Engineer: I want to know what the binder covers on the target, a methylated-DNA–[protein]-cysteine S-methyltransferase from Archaeoglobaceae. The two starting sequences are below.
Target: MPRRITEIVFVDWNPNFYAALSGKVIEFSAFTSKKLESSYESDLAEKLEKKLERYFSGKRVSFDEFKVSYPSEFSKRVLEEVRKIEYGKVCSYSDLAEKLGTSPRAVGVALKMNRVPVIVPCHRVVAKNGLGGYSHGVNLKLKLLKLEGVECACLSGRGSL
Starting binder: QSEILRQKMKLFNERIEKFQKIADKVMKVLEKLEKKGGGESSEEDEKLFEKLLKELEKSRKEVEEIFEN

Predicted structure:
């Protein structure tokens, strides 16, 4: 049966950000140029909104308590390891691939399948010699990493090559 | 609350389902590419894989576009 999105959490930033929930599960999140309004009744959505507001204000937060939707068992294995990457830290595609017994290409595919950016912090996965790619653009990846206080040489490479 | 928001949430659910179906196809081809080194037209599978990745990206943008108007 189709997923049933019933709640939206919206947070002002530049660009703006929203998350969409179905029951107790976060199904999707994205950046938007539009100003939306939150629409929710649950305590869970309220907690998520407050944590996202803190995150985008530059505070260390954890989203570990929130259940998210994964598109496959393989992507779940990769993205659950991504969720272990702490605020302000990064991990390489190659290191994740080695840990999971898979290839960097397969890791990259799992990251492209992430429907819930920020909450599942795929922006924290970088190449060894630069930022690597990002579904929402390399400049946004850099902005998120700088928000978190990441200071490694990977930022100087600009992510494209 | 509003009828416009409810209609957007319904469209949102439908487009996420489309994204998921494409993701399933990507995973099937990826498993084939990663497991087999030989034989079965791996060049054809690489071309299909690249096409499906582009479709996946397009489907994600279609979900995102619901709230861009």
């Amino acid at each position: 049966m189709p997923r049933r999105i019933t709640e939206i959490v919206f947070v002002d930033w530049n660009p703006n950000f929203y998350a969409a929930l179905s029951g107790k599960v976060i199904e999707f999140s994205a950046f938007t140029s539009k100003k939306l309004e939150s629409s929710y009744e649950s305590d869970l959505a309220e907690k998520l909104e407050k944590k996202l507001e803190r995150y985008f204000s530059g505070k260390r937060v954890s989203f570990d308590e929130f259940k998210v939707s994964y598109p496959s068992e393989f992507s779940k294995r990769v993205l659950e390891e991504v969720r272990k990457i702490e605020y302000g830290k990064v991990c390489s595609y190659s290191d994740l691939a080695e840990k999971l017994g898979t290839s960097p290409r397969a890791v990259g595919v799992a990251l492209k399948m992430n429907r819930v950016p920020v909450i599942v912090p795929c922006h924290r996965v970088v190449a060894k010699n630069g930022l690597g790619g990002y579904s929402h653009g390399v400049n946004l990846k850099l902005k998120l990493l700088k928000l978190e206080g990441v200071e490694c040489a990977c930022l100087s490479g600009r992510g494209s090559l | 609350q509003s009828e416009i928001l409810r209609q957007k949430m319904k469209l949102f659910n439908e487009r996420i389902e489309k994204f998921q179906k494409i993701a399933d196809k990507v995973m099937k081809v990826l498993e084939k590419l990663e497991k087999k080194g030989g034989g079965e037209s791996s060049e054809e599978d690489e071309k299909l894989f690249e096409k499906l990745l582009k479709e996946l990206e397009k489907s994600r943008k279609e979900v995102e576009e619901i709230f861009e108007n």

Analyst: Two binder helices lie across a mixed surface. One part is greasy: target Ile5, Ile8, Tyr18, Phe28 and Ala30 near one end, and Ala106, Val109 and Met113 on a helix near the other. Around it sits positive charge, from target Arg3, Arg4, Arg105, Lys112 and Arg115. Binder helix 1 runs along both parts, and helix 2 supports it from Arg105 across to Leu36. All of this is computed: a structure prediction model supplies the poses, and its interface score, not a laboratory assay, decides how each mutant ranks. Each mutant is built on the incumbent, the best design so far, and replaces it only if it ranks better.

Engineer: Start with helix 1, near target Pro71 and Arg115. What is the expected binding outcome of Q20D?

Analyst: Probably improved binding, so Q20D becomes the incumbent. Gln20 hydrogen-bonds to Arg115 and to the backbone of Pro71. Asp20 instead forms salt bridges with target Arg3 and Arg115 and still rests against Pro71. The likely reason is charge: an acid suits a spot between two arginines.

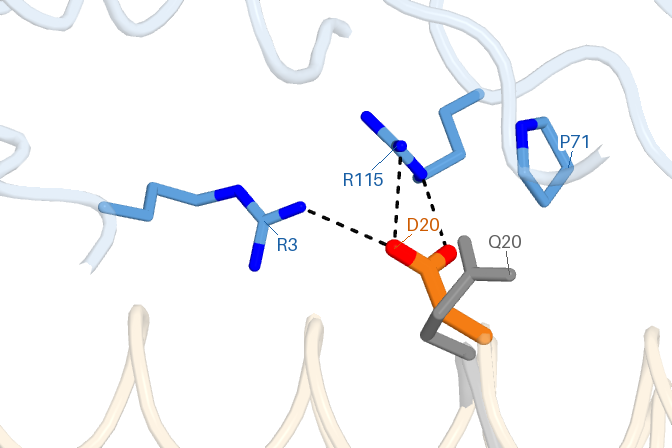
Close-up of Q20D, old side chain gray and new one orange, with target Arg3, Pro71 and Arg115 in blue. The close-ups each come from a single predicted structure, whose polar contacts are dashed; the text goes by what most predictions agree on, which may be fewer bonds.

Engineer: Now four mutations on helix 2: E57R, V63A, E64D and E68F. Does the binder become less sticky toward the target?

Analyst: Yes, less sticky by prediction, and the incumbent stays. Glu64 lies along target Phe28 and Ala30; Asp64 gives that up for a hydrogen bond to Tyr18. Phe68 swaps a hydrogen bond to Thr32 for packing on Thr32, Lys34 and Leu36. Ala63 still touches Phe28, and residue 57 has no firm contact either way. Lost greasy cover may be the cause, but the four mutations can't be separated.

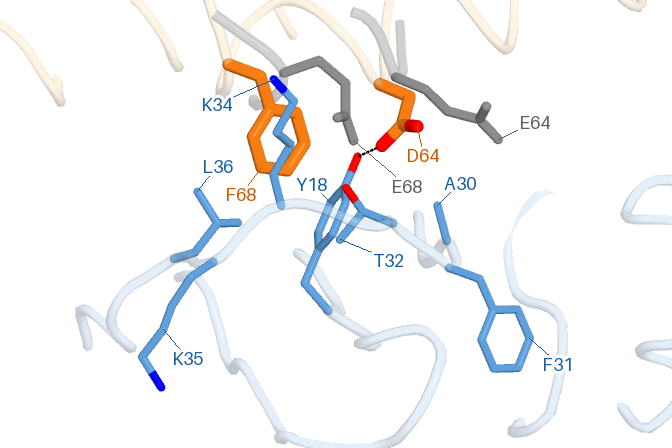
Close-up of E64D and E68F, with target Tyr18, Ala30, Phe31, Thr32, Lys34, Lys35 and Leu36.

Engineer: If L5N, E17L, E57R and F67Y were adopted together, would they be worth keeping?

Analyst: Not especially; predicted binding barely changes, and the incumbent stays. Tyr67, near the end of helix 2, packs on the same target residues as Phe67: Ile8, Tyr18 and Leu36. Positions 5, 17 and 57 have at most marginal contacts before and after. The level result fits an aromatic ring being kept at 67.

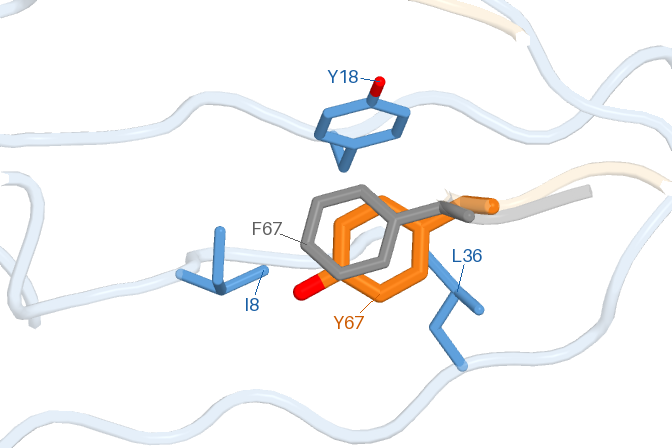
Close-up of F67Y, with target Ile8, Tyr18 and Leu36.

Engineer: Would E17G, F19Y, D20Y and L53D strengthen how the binder grips the target?

Analyst: No, the model expects a much weaker grip, and the incumbent stays. Tyr20 loses both of Asp20's salt bridges and its contact with Pro71, keeping only packing on Arg115. Tyr19 only grazes Lys112 and Met113, where Phe19 packs firmly on Met113 and Arg115. Asp53 does gain a salt bridge with Lys112. Losing the acid between two arginines probably hurts, though no single mutation can be blamed.

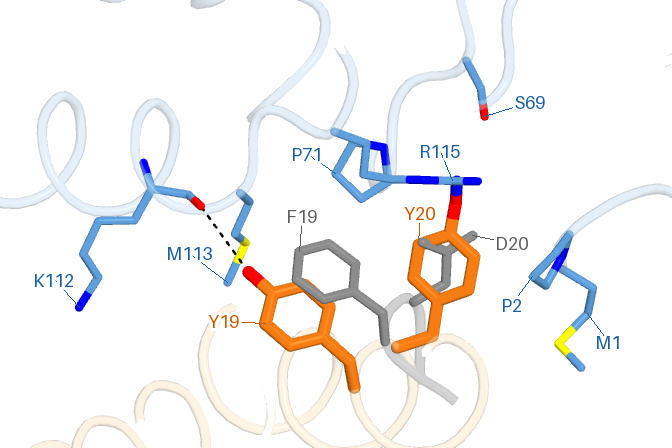
Close-up of F19Y and D20Y, with target Met1, Pro2, Ser69, Pro71, Lys112, Met113 and Arg115.

Engineer: Take helix 1 position 17 alone, then. What's the binding outcome of E17D?

Analyst: No meaningful shift is predicted, and the incumbent stays. Glu17 has only a marginal contact with target Arg3, while Asp17 forms a salt bridge with it. The contacts don't explain why that gain leaves the ranking level.

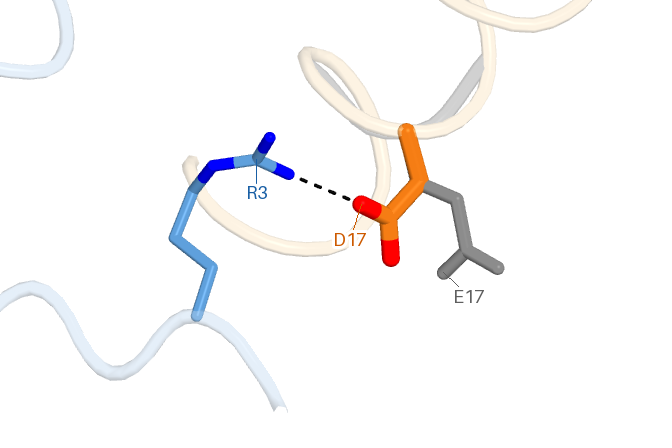
Close-up of E17D, with target Arg3.

Engineer: What is the expected binding outcome of M9V, I16V, F19Y and F49G?

Analyst: Probably much diminished binding; the incumbent stays. On helix 2, Phe49 covers target Arg105 and Val109, and Gly49 touches nothing. On helix 1, Val9 loses Ile8, and Val16 keeps Arg3 but loses Phe28 and Arg115. Tyr19 holds Arg115 and hydrogen-bonds to the backbone of Met113. Three of the four mutations trim greasy side chains, a likely cause as a set.

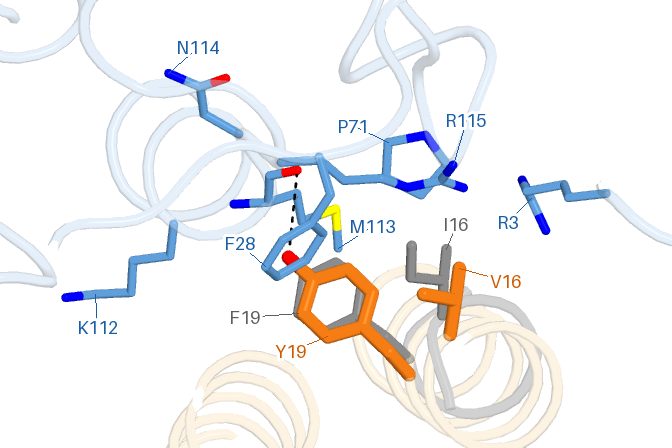
Close-up of I16V and F19Y, with target Arg3, Phe28, Pro71, Lys112, Met113, Asn114 and Arg115.

Engineer: With the E17Y, F49V, R60I and E64F mutant, does the binder become less sticky toward the target?

Analyst: Yes, far less sticky by prediction, so the incumbent stays. Val49 only grazes Arg105 and misses Val109. Ile60 gives up hydrogen bonds to the backbone of target Lys112 and Asn114, packing on Phe28 instead. Phe64 keeps Phe28 and Ala30 and adds His136, while Tyr17 stays marginal. The smaller side chain at 49 and the lost polar contacts at 60 are both plausible culprits.

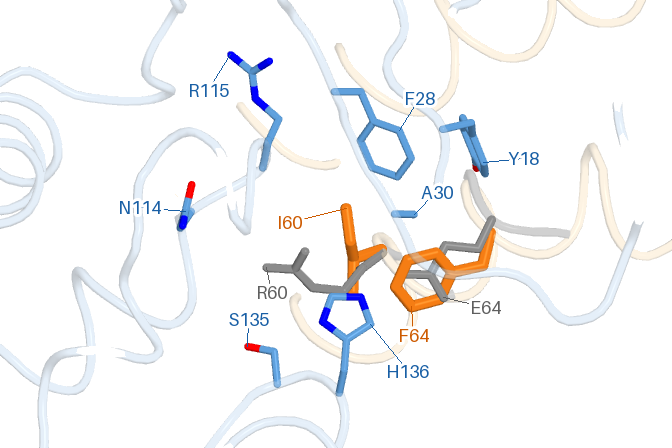
Close-up of R60I and E64F, with target Tyr18, Phe28, Ala30, Asn114, Arg115, Ser135 and His136.

Engineer: If M9L, E46N, F67M and E68D were adopted, would they be worth keeping?

Analyst: Not especially; binding is predicted to stay level, and so does the incumbent's place. Leu9 keeps target Ile5 and Ile8 and adds Thr6. Met67 keeps Tyr18 and Leu36 but loses Ile8. Asn46 loses Glu46's salt bridge with Arg105, and Asp68 keeps the hydrogen bond to Thr32. Small gains and losses may cancel.

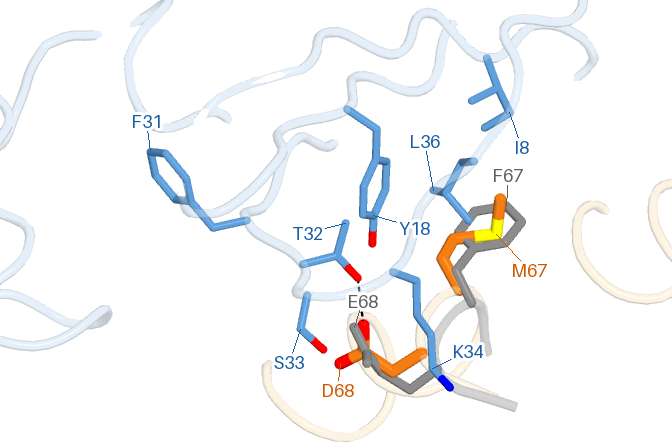
Close-up of F67M and E68D, with target Ile8, Tyr18, Phe31, Thr32, Ser33, Lys34 and Leu36.

Engineer: Would E68D by itself, at the end of helix 2, strengthen the grip?

Analyst: No, predicted binding stays roughly where it was, and the incumbent stays. Glu68 hydrogen-bonds to target Thr32; Asp68 has only slight contact with Thr32 and Lys34. The level ranking suggests that this hydrogen bond counts for little.

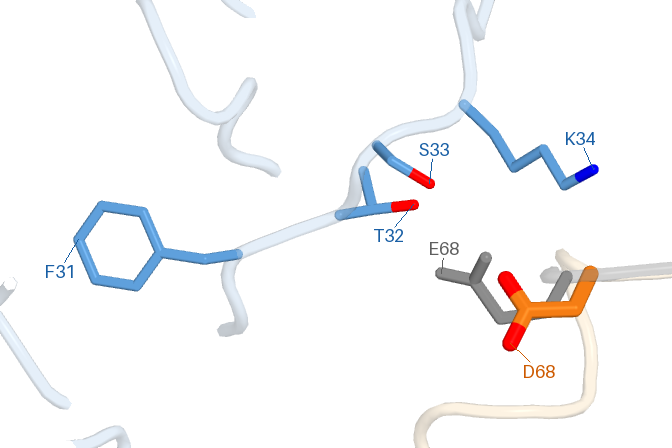
Close-up of E68D, with target Phe31, Thr32, Ser33 and Lys34.

Engineer: What's the binding outcome of M9F, N13D, M27A and F67M, three on helix 1 and one on helix 2?

Analyst: A predicted improvement, so all four mutations join the incumbent. Met9 packs on target Ile5 and Ile8; Phe9 covers those plus Thr6 and Glu7. Asp13 stays against Arg3 and Arg4, keeping one of Asn13's two backbone hydrogen bonds, the one to Ile5. Ala27 keeps Phe74 but loses Met113, and Met67 holds all three of Phe67's contacts. Binder Gln1 also gains hydrogen bonds to Ser39 and the backbone of Thr6. The broader ring at 9 may help, but the credit is shared.

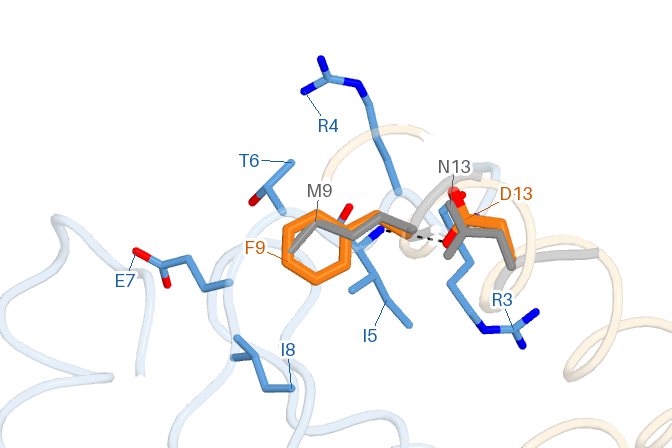
Close-up of M9F and N13D, with target Arg3, Arg4, Ile5, Thr6, Glu7 and Ile8.

Engineer: On that new incumbent, what is the expected binding outcome of F9L, F12M, K58E and V63I?

Analyst: Probably unchanged binding; the incumbent stays. Leu9 keeps target Ile5 and Thr6 but loses Glu7 and Ile8, and Gln1's hydrogen bonds vanish. Met12 keeps Ile5 and Phe28 without Tyr18. Ile63 still packs on Phe28, and residue 58 touches nothing. The replacements at 9, 12 and 63 are all still greasy, which may be why the losses cost so little.

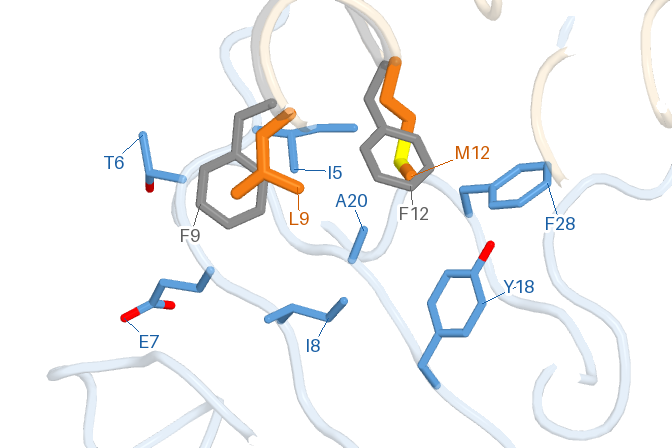
Close-up of F9L and F12M, with target Ile5, Thr6, Glu7, Ile8, Tyr18, Ala20 and Phe28.

Engineer: With L30Y, in the middle of the helix 1 contact with target Val109, does the binder become less sticky?

Analyst: No, equally sticky by prediction, and the incumbent stays. Tyr30 keeps all of Leu30's packing, on Phe74, Arg105, Ala106 and Val109, and adds hydrogen bonds to Ser103 and the backbone of Ala106. Why these extras bring no gain isn't clear from the contacts.

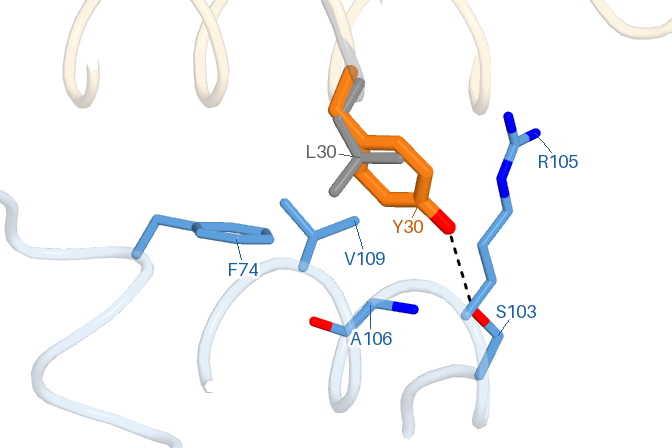
Close-up of L30Y, with target Phe74, Ser103, Arg105, Ala106 and Val109.

Engineer: If M67K were adopted, would it be worth keeping?

Analyst: No, binding is predicted to decline with it, and the incumbent stays. Met67 packs on target Ile8, Tyr18 and Leu36; Lys67 has no steady contact with the target. As the only mutation here, it carries the result: a charged side chain probably suits this greasy patch poorly.

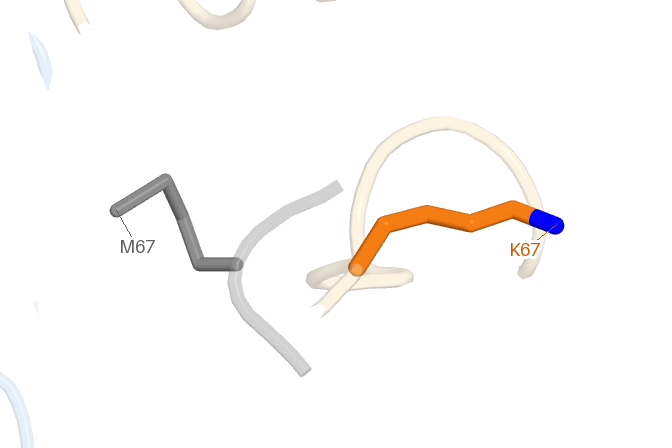
Close-up of M67K, the old binder laid onto the new pose, with no target residue close enough to be drawn.

Engineer: Would A23V, V26M, L30Q and E68H strengthen how the binder grips the target?

Analyst: No, a weaker grip is predicted, and the incumbent stays. Gln30 keeps target Ala106 and Val109 but loses Phe74 and Arg105. Met26 only brushes Met113, which Val26 packs against. Val23 matches Ala23's contacts, and His68 trades the Thr32 hydrogen bond for packing on Lys34. A polar side chain at 30 is a likely weakness, though not an isolated one.

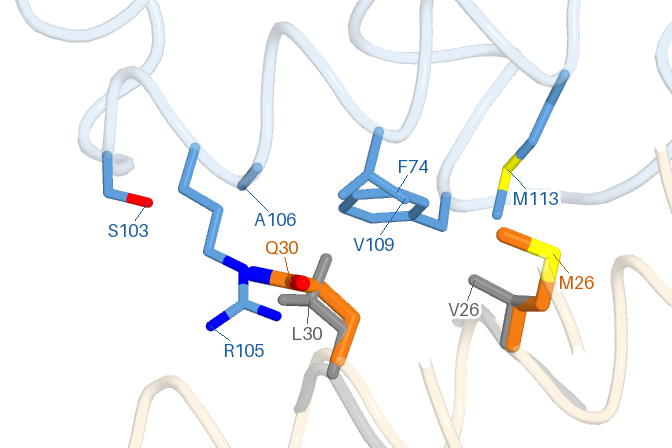
Close-up of V26M and L30Q, with target Phe74, Ser103, Arg105, Ala106, Val109 and Met113.

Engineer: What's the binding outcome of F9Y, D20W, E46D and L56Q?

Analyst: A large predicted reduction; the incumbent stays. Trp20 packs on target Arg3, Ser69, Tyr70 and Pro71, but both of Asp20's salt bridges are gone. Asp46 also loses Glu46's salt bridge with Arg105. Tyr9 drops Ile8 while gaining a hydrogen bond to the backbone of Thr6, and Gln56 only skims Lys112. Lost charge pairing is a reasonable suspect among four mutations.

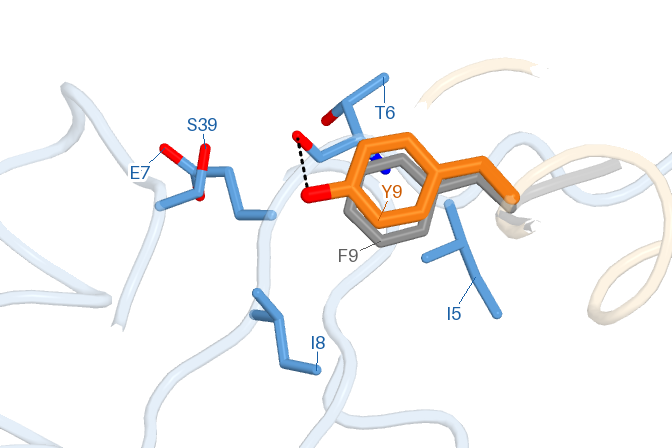
Close-up of F9Y, with target Ile5, Thr6, Glu7, Ile8 and Ser39.

Engineer: What is the expected binding outcome of F9V, F19Y, D20W and L30I?

Analyst: Probably much diminished binding, so the incumbent stays. Val9 is left with slight contact to target Arg4 and Ile5, and Trp20 again lacks the salt bridges to Arg3 and Arg115. Tyr19 keeps Arg115 and hydrogen-bonds to the backbone of Met113. Ile30 matches Leu30's contacts, so the losses at 9 and 20 look likelier to matter.

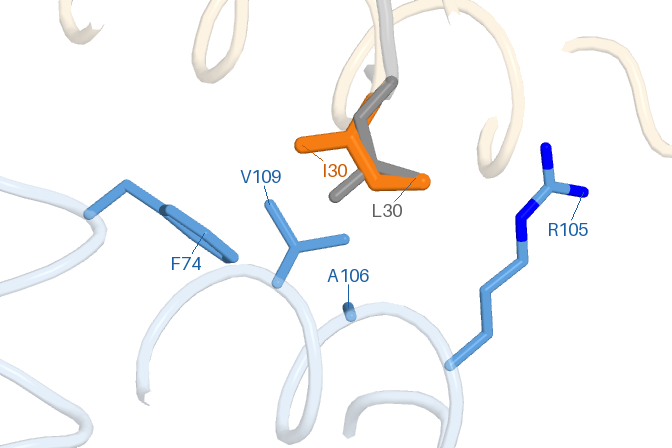
Close-up of L30I, with target Phe74, Arg105, Ala106 and Val109.

Engineer: With the F12M, D13S, V26T and E44K mutant, does the binder become less sticky toward the target?

Analyst: No, equally sticky by prediction; the incumbent stays. Met12 keeps target Ile5 but loses Tyr18 and Phe28. Ser13 keeps the hydrogen bond to the backbone of Ile5 without packing on Arg3 or Arg4. Thr26 still packs on Met113, and residue 44 touches nothing. The contacts that remain may be enough to hold the ranking.

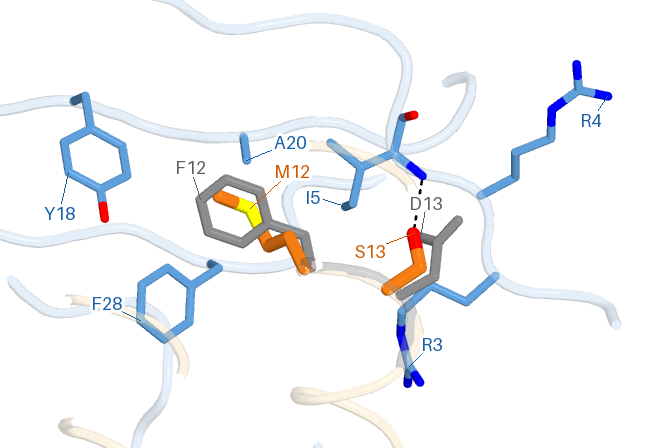
Close-up of F12M and D13S, with target Arg3, Arg4, Ile5, Tyr18, Ala20 and Phe28.

Engineer: If D13W, E17L, L33M and L56F were adopted, would they be worth keeping?

Analyst: No, binding is predicted to decline, and the incumbent stays. Trp13 packs on target Arg3, Arg4, Ile5 and Glu27, yet Leu17 loses the salt bridge that Glu17 makes with Arg3 in this incumbent, and Asp20 loses its own to Arg3. Phe56 adds Met113 to Lys112, and Met33 stays marginal. Less negative charge near Arg3 probably outweighs the added packing.

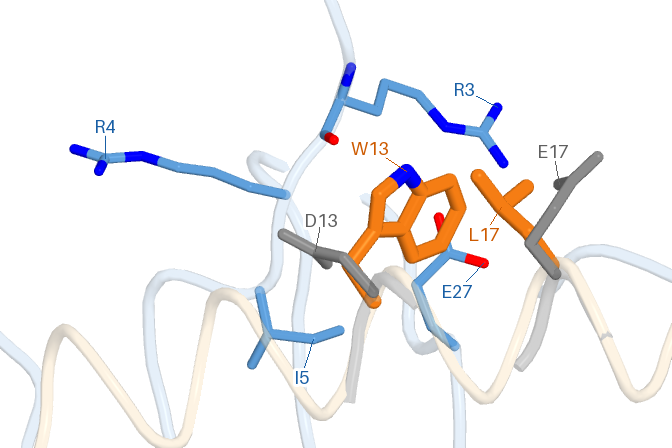
Close-up of D13W and E17L, with target Arg3, Arg4, Ile5 and Glu27.

Engineer: Which design stands at the end, and what does it teach?

Analyst: The overall best is the incumbent carrying Q20D, M9F, N13D, M27A and F67M, predicted to bind better than the start.
Final binder: QSEILRQKFKLFDERIEKFDKIADKVAKVLEKLEKKGGGESSEEDEKLFEKLLKELEKSRKEVEEIMEN

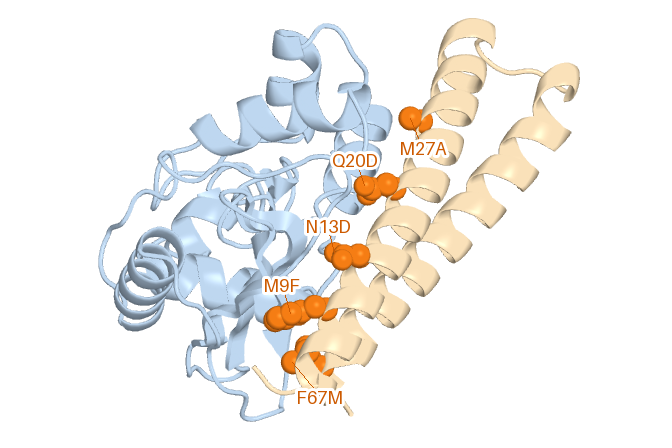
The whole final complex, target pale blue and binder pale orange, with the side chains that differ from the start as orange spheres.

Analyst: The predictions favor matching each part of the surface. Near target Arg3 and Arg115, position 20 wants an acid: Asp beats Gln on its own, and every mutant with Tyr or Trp there falls far behind, though always in company. Position 17 tolerates Glu or Asp. Against target Ile8, Tyr18 and Leu36, position 67 accepts Phe, Tyr or Met, but not Lys. Position 9 seems to want a sizeable greasy side chain, such as Phe, Leu or Met; Val and Tyr appear only in much weaker groups. Position 30, over Ala106 and Val109, takes Leu or Tyr, while Gln is doubtful. Keeping Phe at 19 and 49 looks prudent, since every mutant that changes either one ranks far worse, but neither is tested alone. Avoid burying charge in the greasy patch, shrinking the side chains that cover it, or trading acids beside the arginines for bulky rings.